# Side-chain variants of a minibinder against a nuclear transport factor 2 family protein

The site on this nuclear transport factor 2 family protein from Actinomycetes posed a problem of mixed chemistry: a binder had to cover aliphatic and aromatic side chains on a β-sheet while accommodating the charges and loops beside them.

Target sequence: MASTDGGHRHEHAAGSGAPLPAHATPFDNHSVEHGPESVVRSYYELVDANRVEDMLALFDDQAIYRRPGYEPLNGKSMLRSFYNGVRVIEHGSHQITCVIKQDRSAAVVGCFEGKLKSGSQVNVRFSDFFSLNEQGLITERDTFFFTPSI

Starting design, a 74-residue minibinder: SRPPLTPEEDRRMKEELKRELRSLIREAEAKARRTGDKEFSGLADVIRGLVANAIGVTVDEIERNIRFVKKVLQ

This is the structural model for those sequences.
Amino acid sequence: MASTDGGHRHEHAAGSGAPLPAHATPFDNHSVEHGPESVVRSYYELVDANRVEDMLALFDDQAIYRRPGYEPLNGKSMLRSFYNGVRVIEHGSHQITCVIKQDRSAAVVGCFEGKLKSGSQVNVRFSDFFSLNEQGLITERDTFFFTPSI
Amino acid sequence: SRPPLTPEEDRRMKEELKRELRSLIREAEAKARRTGDKEFSGLADVIRGLVANAIGVTVDEIERNIRFVKKVLQ
């Protein structure tokens, strides 16, 4: 009897971008078992794909997002409101230059290019700091822009 | 945490913290040259973001992120 043939033990559900079979497995397996770099890169992929609810599932219910010039966004309710309406970005793409891990934290340097809801183009260099809890959920995100912008 | 800072104390502390951050940039760059590891060049860029934003964030936030930076450099 072959003893170790189950090496392909059930891949995670295929990409969840399609608006089909409702909420079969929109998120369940992604954030809990990933390390800081994987979670952080998933954040940028999901926000760029405008998959707001999947992206929010990476955050702890009481997570805090801080950005200079704005009051802290406390908790998922405020985060959801921000990403669905308050955020001035129409669409865009994050290009990550570097991810630096330490314990359950990560720092990111990258560039964002995109289009504002006003129609203007934007290109801004940024850094982010992320802290995760023991369950791999984001508890804090601090964003810094190298130049004043959005 | 600490008692609220007066505006003058806040500014003075932030200037001191910015000097520390610039020293950490030099340390990260030196480590990048010594090791060839581009992670430390990236860390220097992260610290530059903190310097550029210091007025817009709290002293406590800057100090928290310095602790992260120092752990990476150890």

The binder's second and third helices lay across target Ile100, Phe129 and Phe144. Each candidate was made from the working design, the best up to that point, and ranked against it. All structures and binding effects were computed estimates that would need experimental confirmation.

## 1. Positions 65 and 71

Relative to the starting design, aspartate in place of Asn65 with glutamate in place of Lys71 was predicted to bind worse. Both third-helix positions kept their neighbours, target Phe129 and Gln102. However, Asp65 sat near target Asp142, and Glu71 turned a salt bridge with target Asp103 into a meeting of like charges. Repulsion was a likely cause.

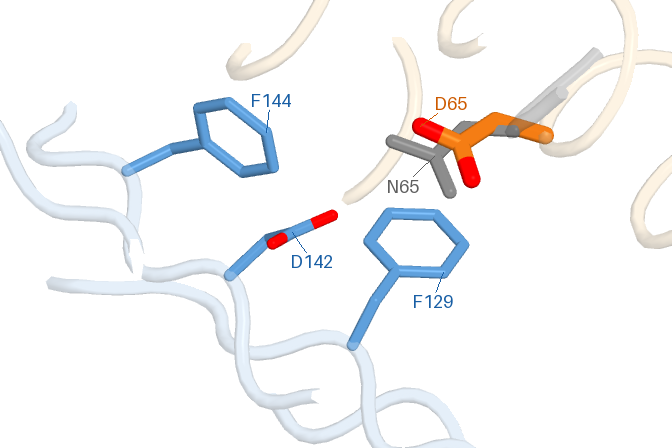
Aspartate in place of Asn65, with the old side chain gray, the new one orange, and target Phe129, Asp142 and Phe144 blue. Each close-up shows one of several predicted models, with close polar atoms joined by dashes; only those that persist from model to model count as bonds in the text.

## 2. Positions 39 and 45

In predicted binding, tryptophan in place of Glu39 with glutamine in place of Asp45 made the binder far inferior to the working design. On the second helix, Glu39 had touched target Ile100, while Asp45 had met target Val109 and paired with target Arg125. Neutral glutamine cannot form that salt bridge, but the candidate could not be placed reliably, leaving the cause open.

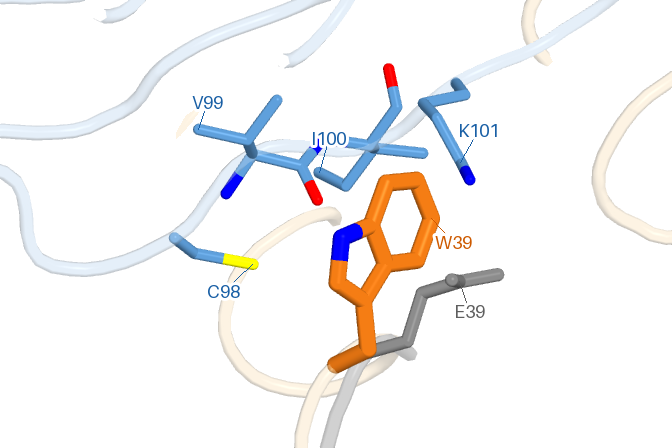
Tryptophan in place of Glu39, overlaid on the earlier design's pose beside target Cys98 to Lys101.

## 3. Positions 50 and 71

With phenylalanine in place of Leu50 and serine in place of Lys71, predicted binding went down sharply. Leucine had reached both target Phe129 and Phe144, whereas the more rigid ring met only Phe144. Serine hydrogen-bonded to target Gln102 but gave up the salt bridge to target Asp103. Either loss could have contributed.

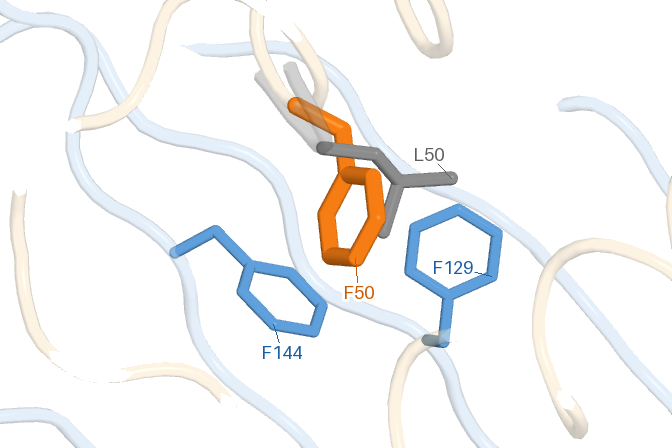
Phenylalanine in place of Leu50, with target Phe129 and Phe144.

## 4. Positions 45 and 49

Compared with the working design, proline in place of Asp45 with glutamate in place of Gly49 was expected to bind far worse. No dependable model of the complex emerged. Proline lacks the backbone NH of a helical hydrogen bond and may have distorted the second helix. Glutamate may have forced a charge into the space between Gly49 and target Ser127, Phe144 and Phe146.

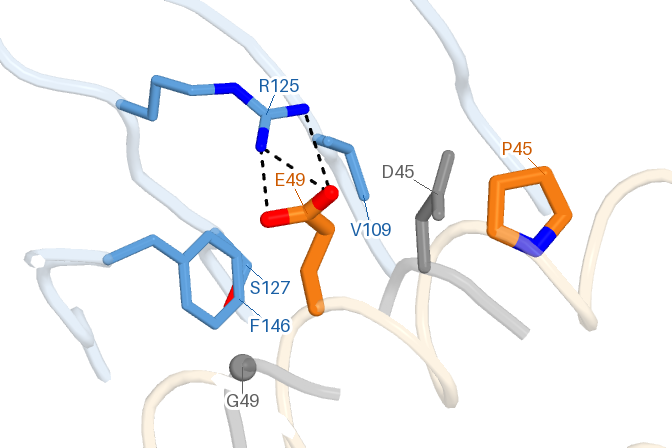
Proline in place of Asp45 and glutamate in place of Gly49, with target Val109, Arg125, Ser127 and Phe146.

## 5. Position 68

Lysine in place of Phe68 left the binder inferior to the working design in computed affinity. The ring had covered target Ile100, Gln102, Ser105, Ala106, Ala107 and Phe129. Of these, lysine kept only Phe129, and it formed salt bridges with target Glu140 and Asp142, close to the target's positive Arg66. The new ion pairs apparently could not repay the lost packing.

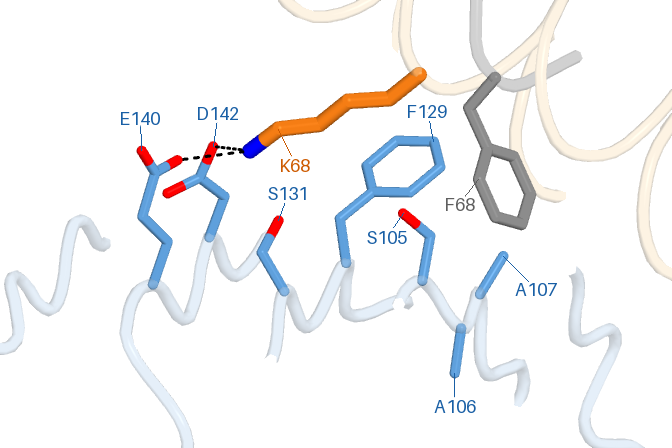
Lysine in place of Phe68, with target Ala107, Phe129, Glu140 and Asp142.

## 6. Positions 45 and 68

With lysine in place of Asp45 and arginine in place of Phe68, modelled binding fell steeply. The binder's position became uncertain, so only the earlier contacts offered clues. Lysine would face target Arg125 with a like charge, and arginine would bring a charge to the patch that the phenyl ring had covered.

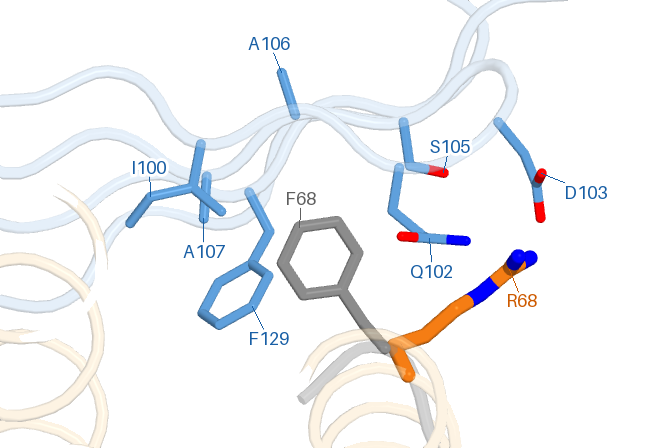
Arginine in place of Phe68, overlaid on the earlier design's pose near target Ile100, Gln102, Ala107 and Phe129.

## 7. Positions 68 and 72

Relative to the working design, methionine in place of Phe68 with leucine in place of Val72 was predicted to bind worse. Methionine retained only target Ser105 and Phe129. Leucine stayed on target Ile100 and exchanged target Gln102 for Lys101 and Ser105. Both replacements were nonpolar, suggesting that shape mattered as well as hydrophobicity.

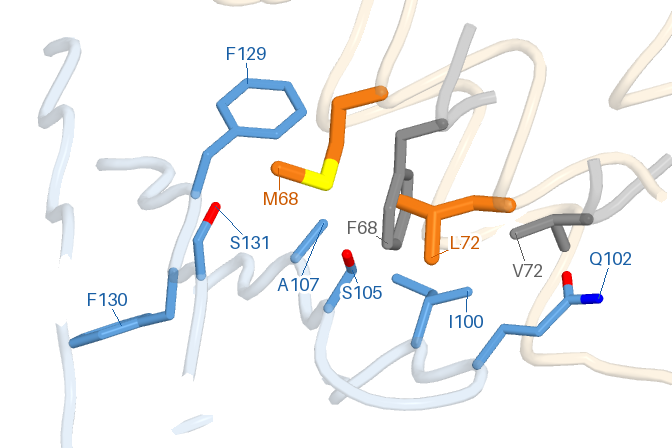
Methionine in place of Phe68 and leucine in place of Val72, with target Ile100, Gln102, Ser105 and Phe129.

## 8. Position 64

In expected affinity, alanine in place of Arg64 put the binder below the working design. From the third helix, arginine had formed salt bridges with target Glu140 and Asp142, whereas alanine made no lasting contact. Those bridges seemingly outweighed any repulsion from nearby target Arg66.

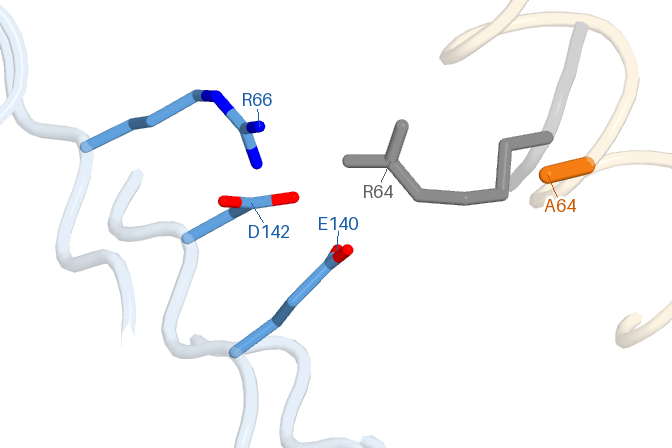
Alanine in place of Arg64, with target Arg66, Glu140 and Asp142.

## 9. Positions 64 and 68

With isoleucine in place of Arg64 and tyrosine in place of Phe68, computed binding dropped greatly. Isoleucine could not pair with target Glu140 and Asp142, and tyrosine added a hydroxyl to a closely surrounded ring. Without a trustworthy bound structure, the contacts could not explain the size of the loss.

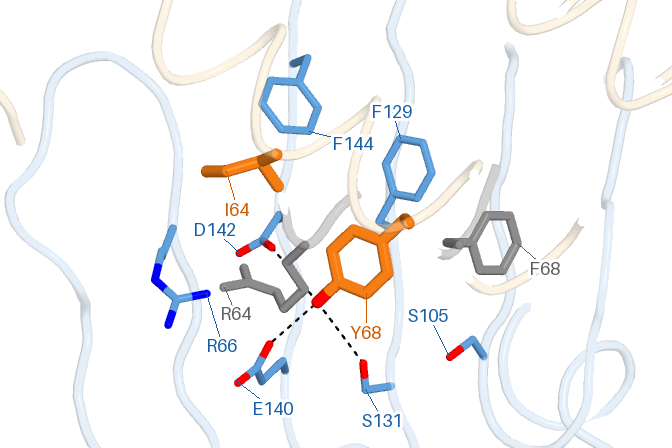
Isoleucine in place of Arg64 and tyrosine in place of Phe68, with target Ser105, Phe129, Glu140 and Asp142.

## 10. Position 39

The candidate with isoleucine in place of Glu39 was predicted to bind about as well as the working design. Both side chains rested against target Ile100, so this contact appeared neither to need the charge nor to profit from a nonpolar replacement. The starting sequence remained the working design.

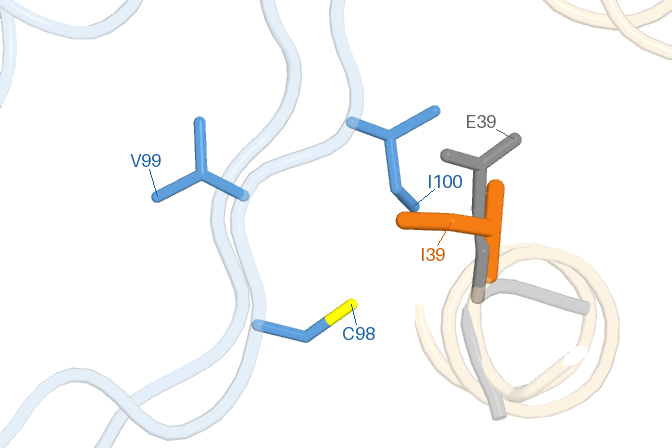
Isoleucine in place of Glu39, with target Cys98, Val99 and Ile100.

## 11. Position 49

In predicted binding, threonine in place of Gly49 made the binder far superior to the working design. Glycine had only grazed target Ser127, Phe144 and Phe146. Threonine hydrogen-bonded to that serine and settled against Phe146, its hydroxyl and methyl groups plausibly suiting a gap that was part polar and part aromatic.

Elsewhere, binder Asp45 reached target Phe146, binder Val57 met target Pro68, and binder Gly56 made a backbone hydrogen bond with target Gly69, although binder Val46 left target Val109. This candidate became the working design.

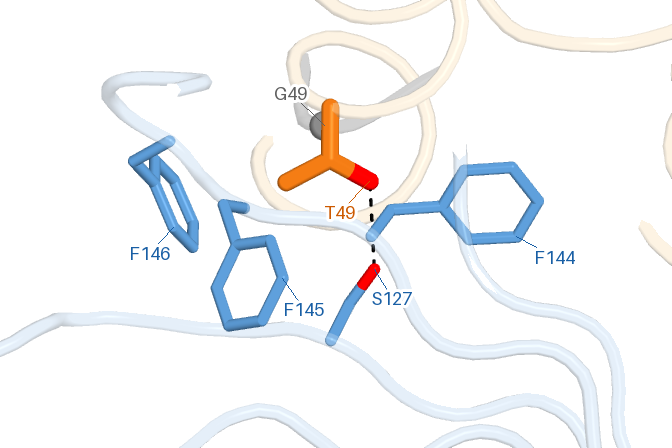
Threonine in place of Gly49, with target Ser127, Phe144, Phe145 and Phe146.

## 12. Positions 52 and 56

With leucine in place of Ala52 and alanine in place of Gly56, predicted binding went up. Ala52 had touched target Pro148, and the longer leucine reached target Phe146. Ala56 kept the backbone bond to target Gly69 and added contact with target Pro68. Fuller nonpolar coverage of these loops may have helped, as may alanine's preference for helices. Both mutations were carried forward.

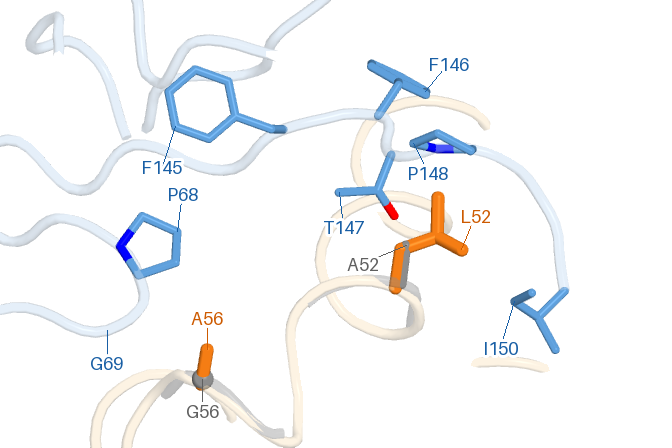
Leucine in place of Ala52 and alanine in place of Gly56, with target Pro68, Gly69, Phe146 and Pro148.

## 13. Positions 49 and 50

Against the working design, glycine in place of Thr49 with tryptophan in place of Leu50 was expected to bind worse. Tryptophan preserved leucine's contacts with target Phe129 and Phe144, but glycine lost the hydrogen bond to target Ser127, and binder Ala56 parted from target Pro68 and Gly69. Given candidate 11, removing threonine probably contributed, while tryptophan's own effect was unresolved.

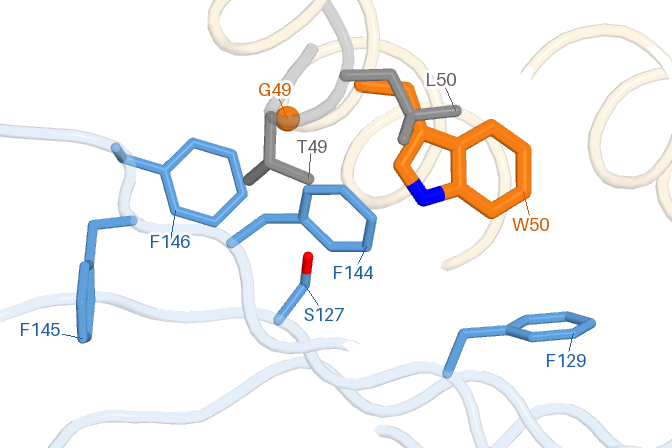
Glycine in place of Thr49 and tryptophan in place of Leu50, with target Ser127, Phe129, Phe144 and Phe146.

## 14. Positions 38 and 39

Leucine in place of Lys38 with phenylalanine in place of Glu39 left the binder far below the working design in computed affinity. Lys38 had brushed target Cys98 and Glu39 had lain against target Ile100, but the candidate had no well-defined placement. As in candidate 2, a ring at position 39 may have fitted poorly, though neither candidate isolated it.

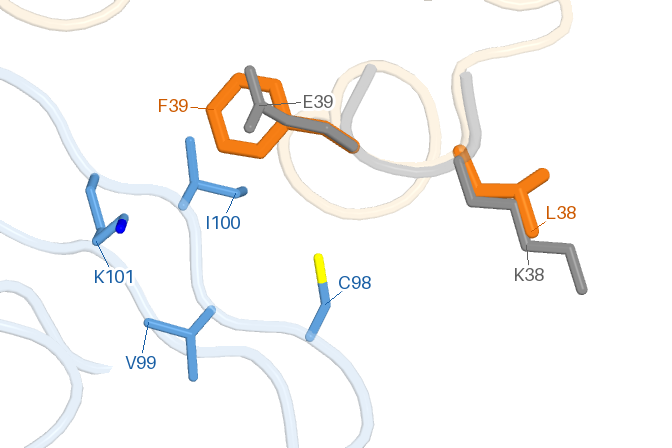
Leucine in place of Lys38 and phenylalanine in place of Glu39, overlaid on the earlier design's pose beside target Cys98 to Lys101.

## 15. Positions 46 and 61

With alanine in place of Val46 and threonine in place of Glu61, modelled binding rose. Alanine kept target Phe129 and lost target Ala107. Threonine stayed against target Phe144 and, unlike glutamate, put no negative charge beside target Asp142, which now hydrogen-bonded to binder Asn65. Binder Thr49 and Asn53 also gained contact with target Phe145 and Pro68, respectively. Less repulsion, a closer fit or both could explain the gain, and the pair entered the working design.

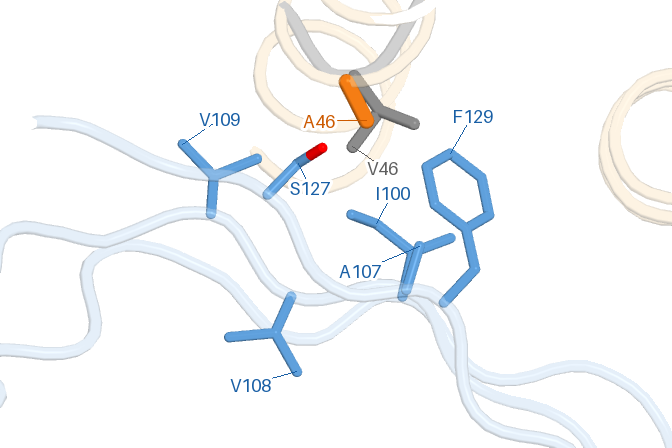
Alanine in place of Val46, with target Ala107, Val109 and Phe129.

## 16. Positions 52 and 68

Relative to the working design, phenylalanine in place of Leu52 with tyrosine in place of Phe68 was predicted to bind about the same. Phe52 kept target Phe146 and Pro148 and added a backbone hydrogen bond with target Ser149. Tyr68 retained most of the ring's contacts and bonded to the backbone of target Ile100 and Ala107. The new bonds may only have replaced bonds to water, and neither mutation was kept.

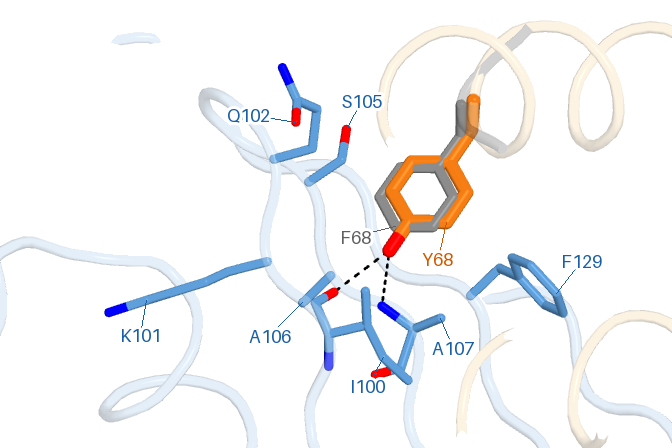
Tyrosine in place of Phe68, with target Ile100, Gln102, Ala107 and Phe129.

## 17. Positions 45 and 53

In expected binding, glutamate in place of Asp45 with aspartate in place of Asn53 made the binder far inferior to the working design. Asp45 had lain against target Val109 and Phe146, while Asn53 had touched target Pro68 and Phe144 and hydrogen-bonded to the backbone of target Phe145. Trading an amide donor for a charge, or lengthening the acid, might have spoiled that fit, but the modelled complex was too uncertain to tell.

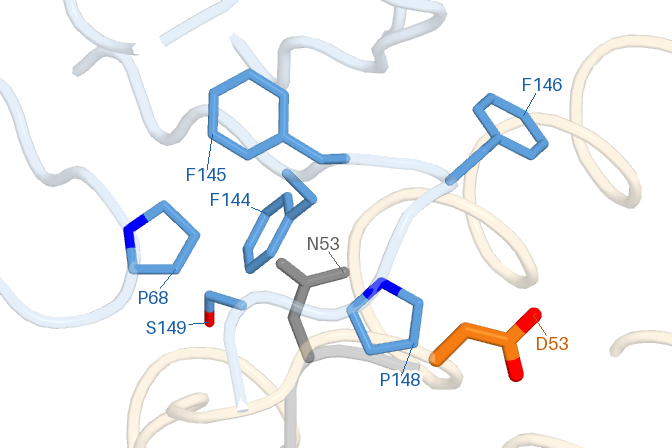
Aspartate in place of Asn53, overlaid on the earlier design's pose near target Pro68, Phe144 and Phe145.

## 18. Positions 57 and 68

With methionine in place of Val57 and tryptophan in place of Phe68, predicted binding stayed about level. Tryptophan covered the same patch as phenylalanine and hydrogen-bonded to the backbone of target Gln102. From the binder's loop, methionine additionally reached target Arg66 and Arg67, while binder Thr61 lost target Phe144. The added contacts brought no evident net benefit, and the pair was not retained.

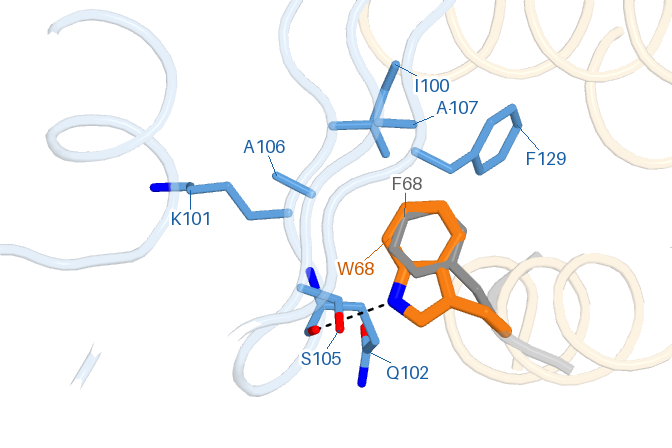
Tryptophan in place of Phe68, with target Ile100, Gln102, Ala107 and Phe129.

## The final design and the target's preferences

Candidate 15 was the best overall and was predicted to bind far better than the start. It carried Ala46, Thr49, Leu52, Ala56 and Thr61.

Final sequence: SRPPLTPEEDRRMKEELKRELRSLIREAEAKARRTGDKEFSGLADAIRTLVLNAIAVTVDTIERNIRFVKKVLQ

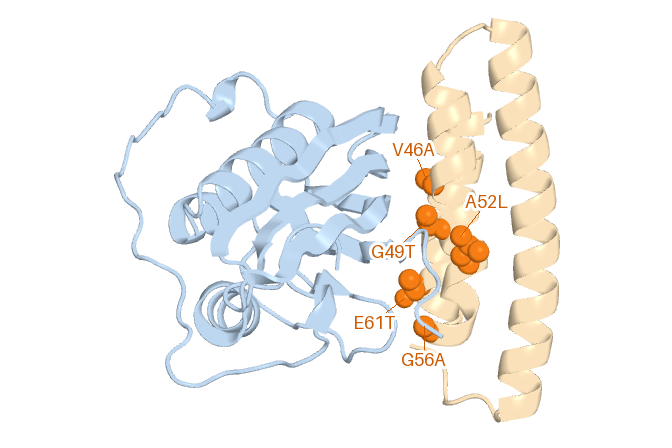
The final complex, with the target pale blue, the binder pale orange and side chains that differ from the start as orange spheres.

Single mutations gave the clearest guidance. The predictions favored threonine at binder position 49 against target Ser127 and Phe146, arginine at 64 against target Glu140 and Asp142, and phenylalanine at 68 between target Ile100 and Phe129. Other aromatic rings at 68 were tolerated in some pairings.

On paired evidence, they favored nonpolar side chains at binder positions 52 and 56 against the target's loops, and a small residue at 46 with a neutral one at 61. They also supported keeping binder Asp45, Leu50 and Asn53, although none was changed alone. They disfavored glycine at 49, positive charge at 68, paired acids at 65 and 71 facing target aspartates and, less certainly, aromatic bulk at 39 or proline within the second helix.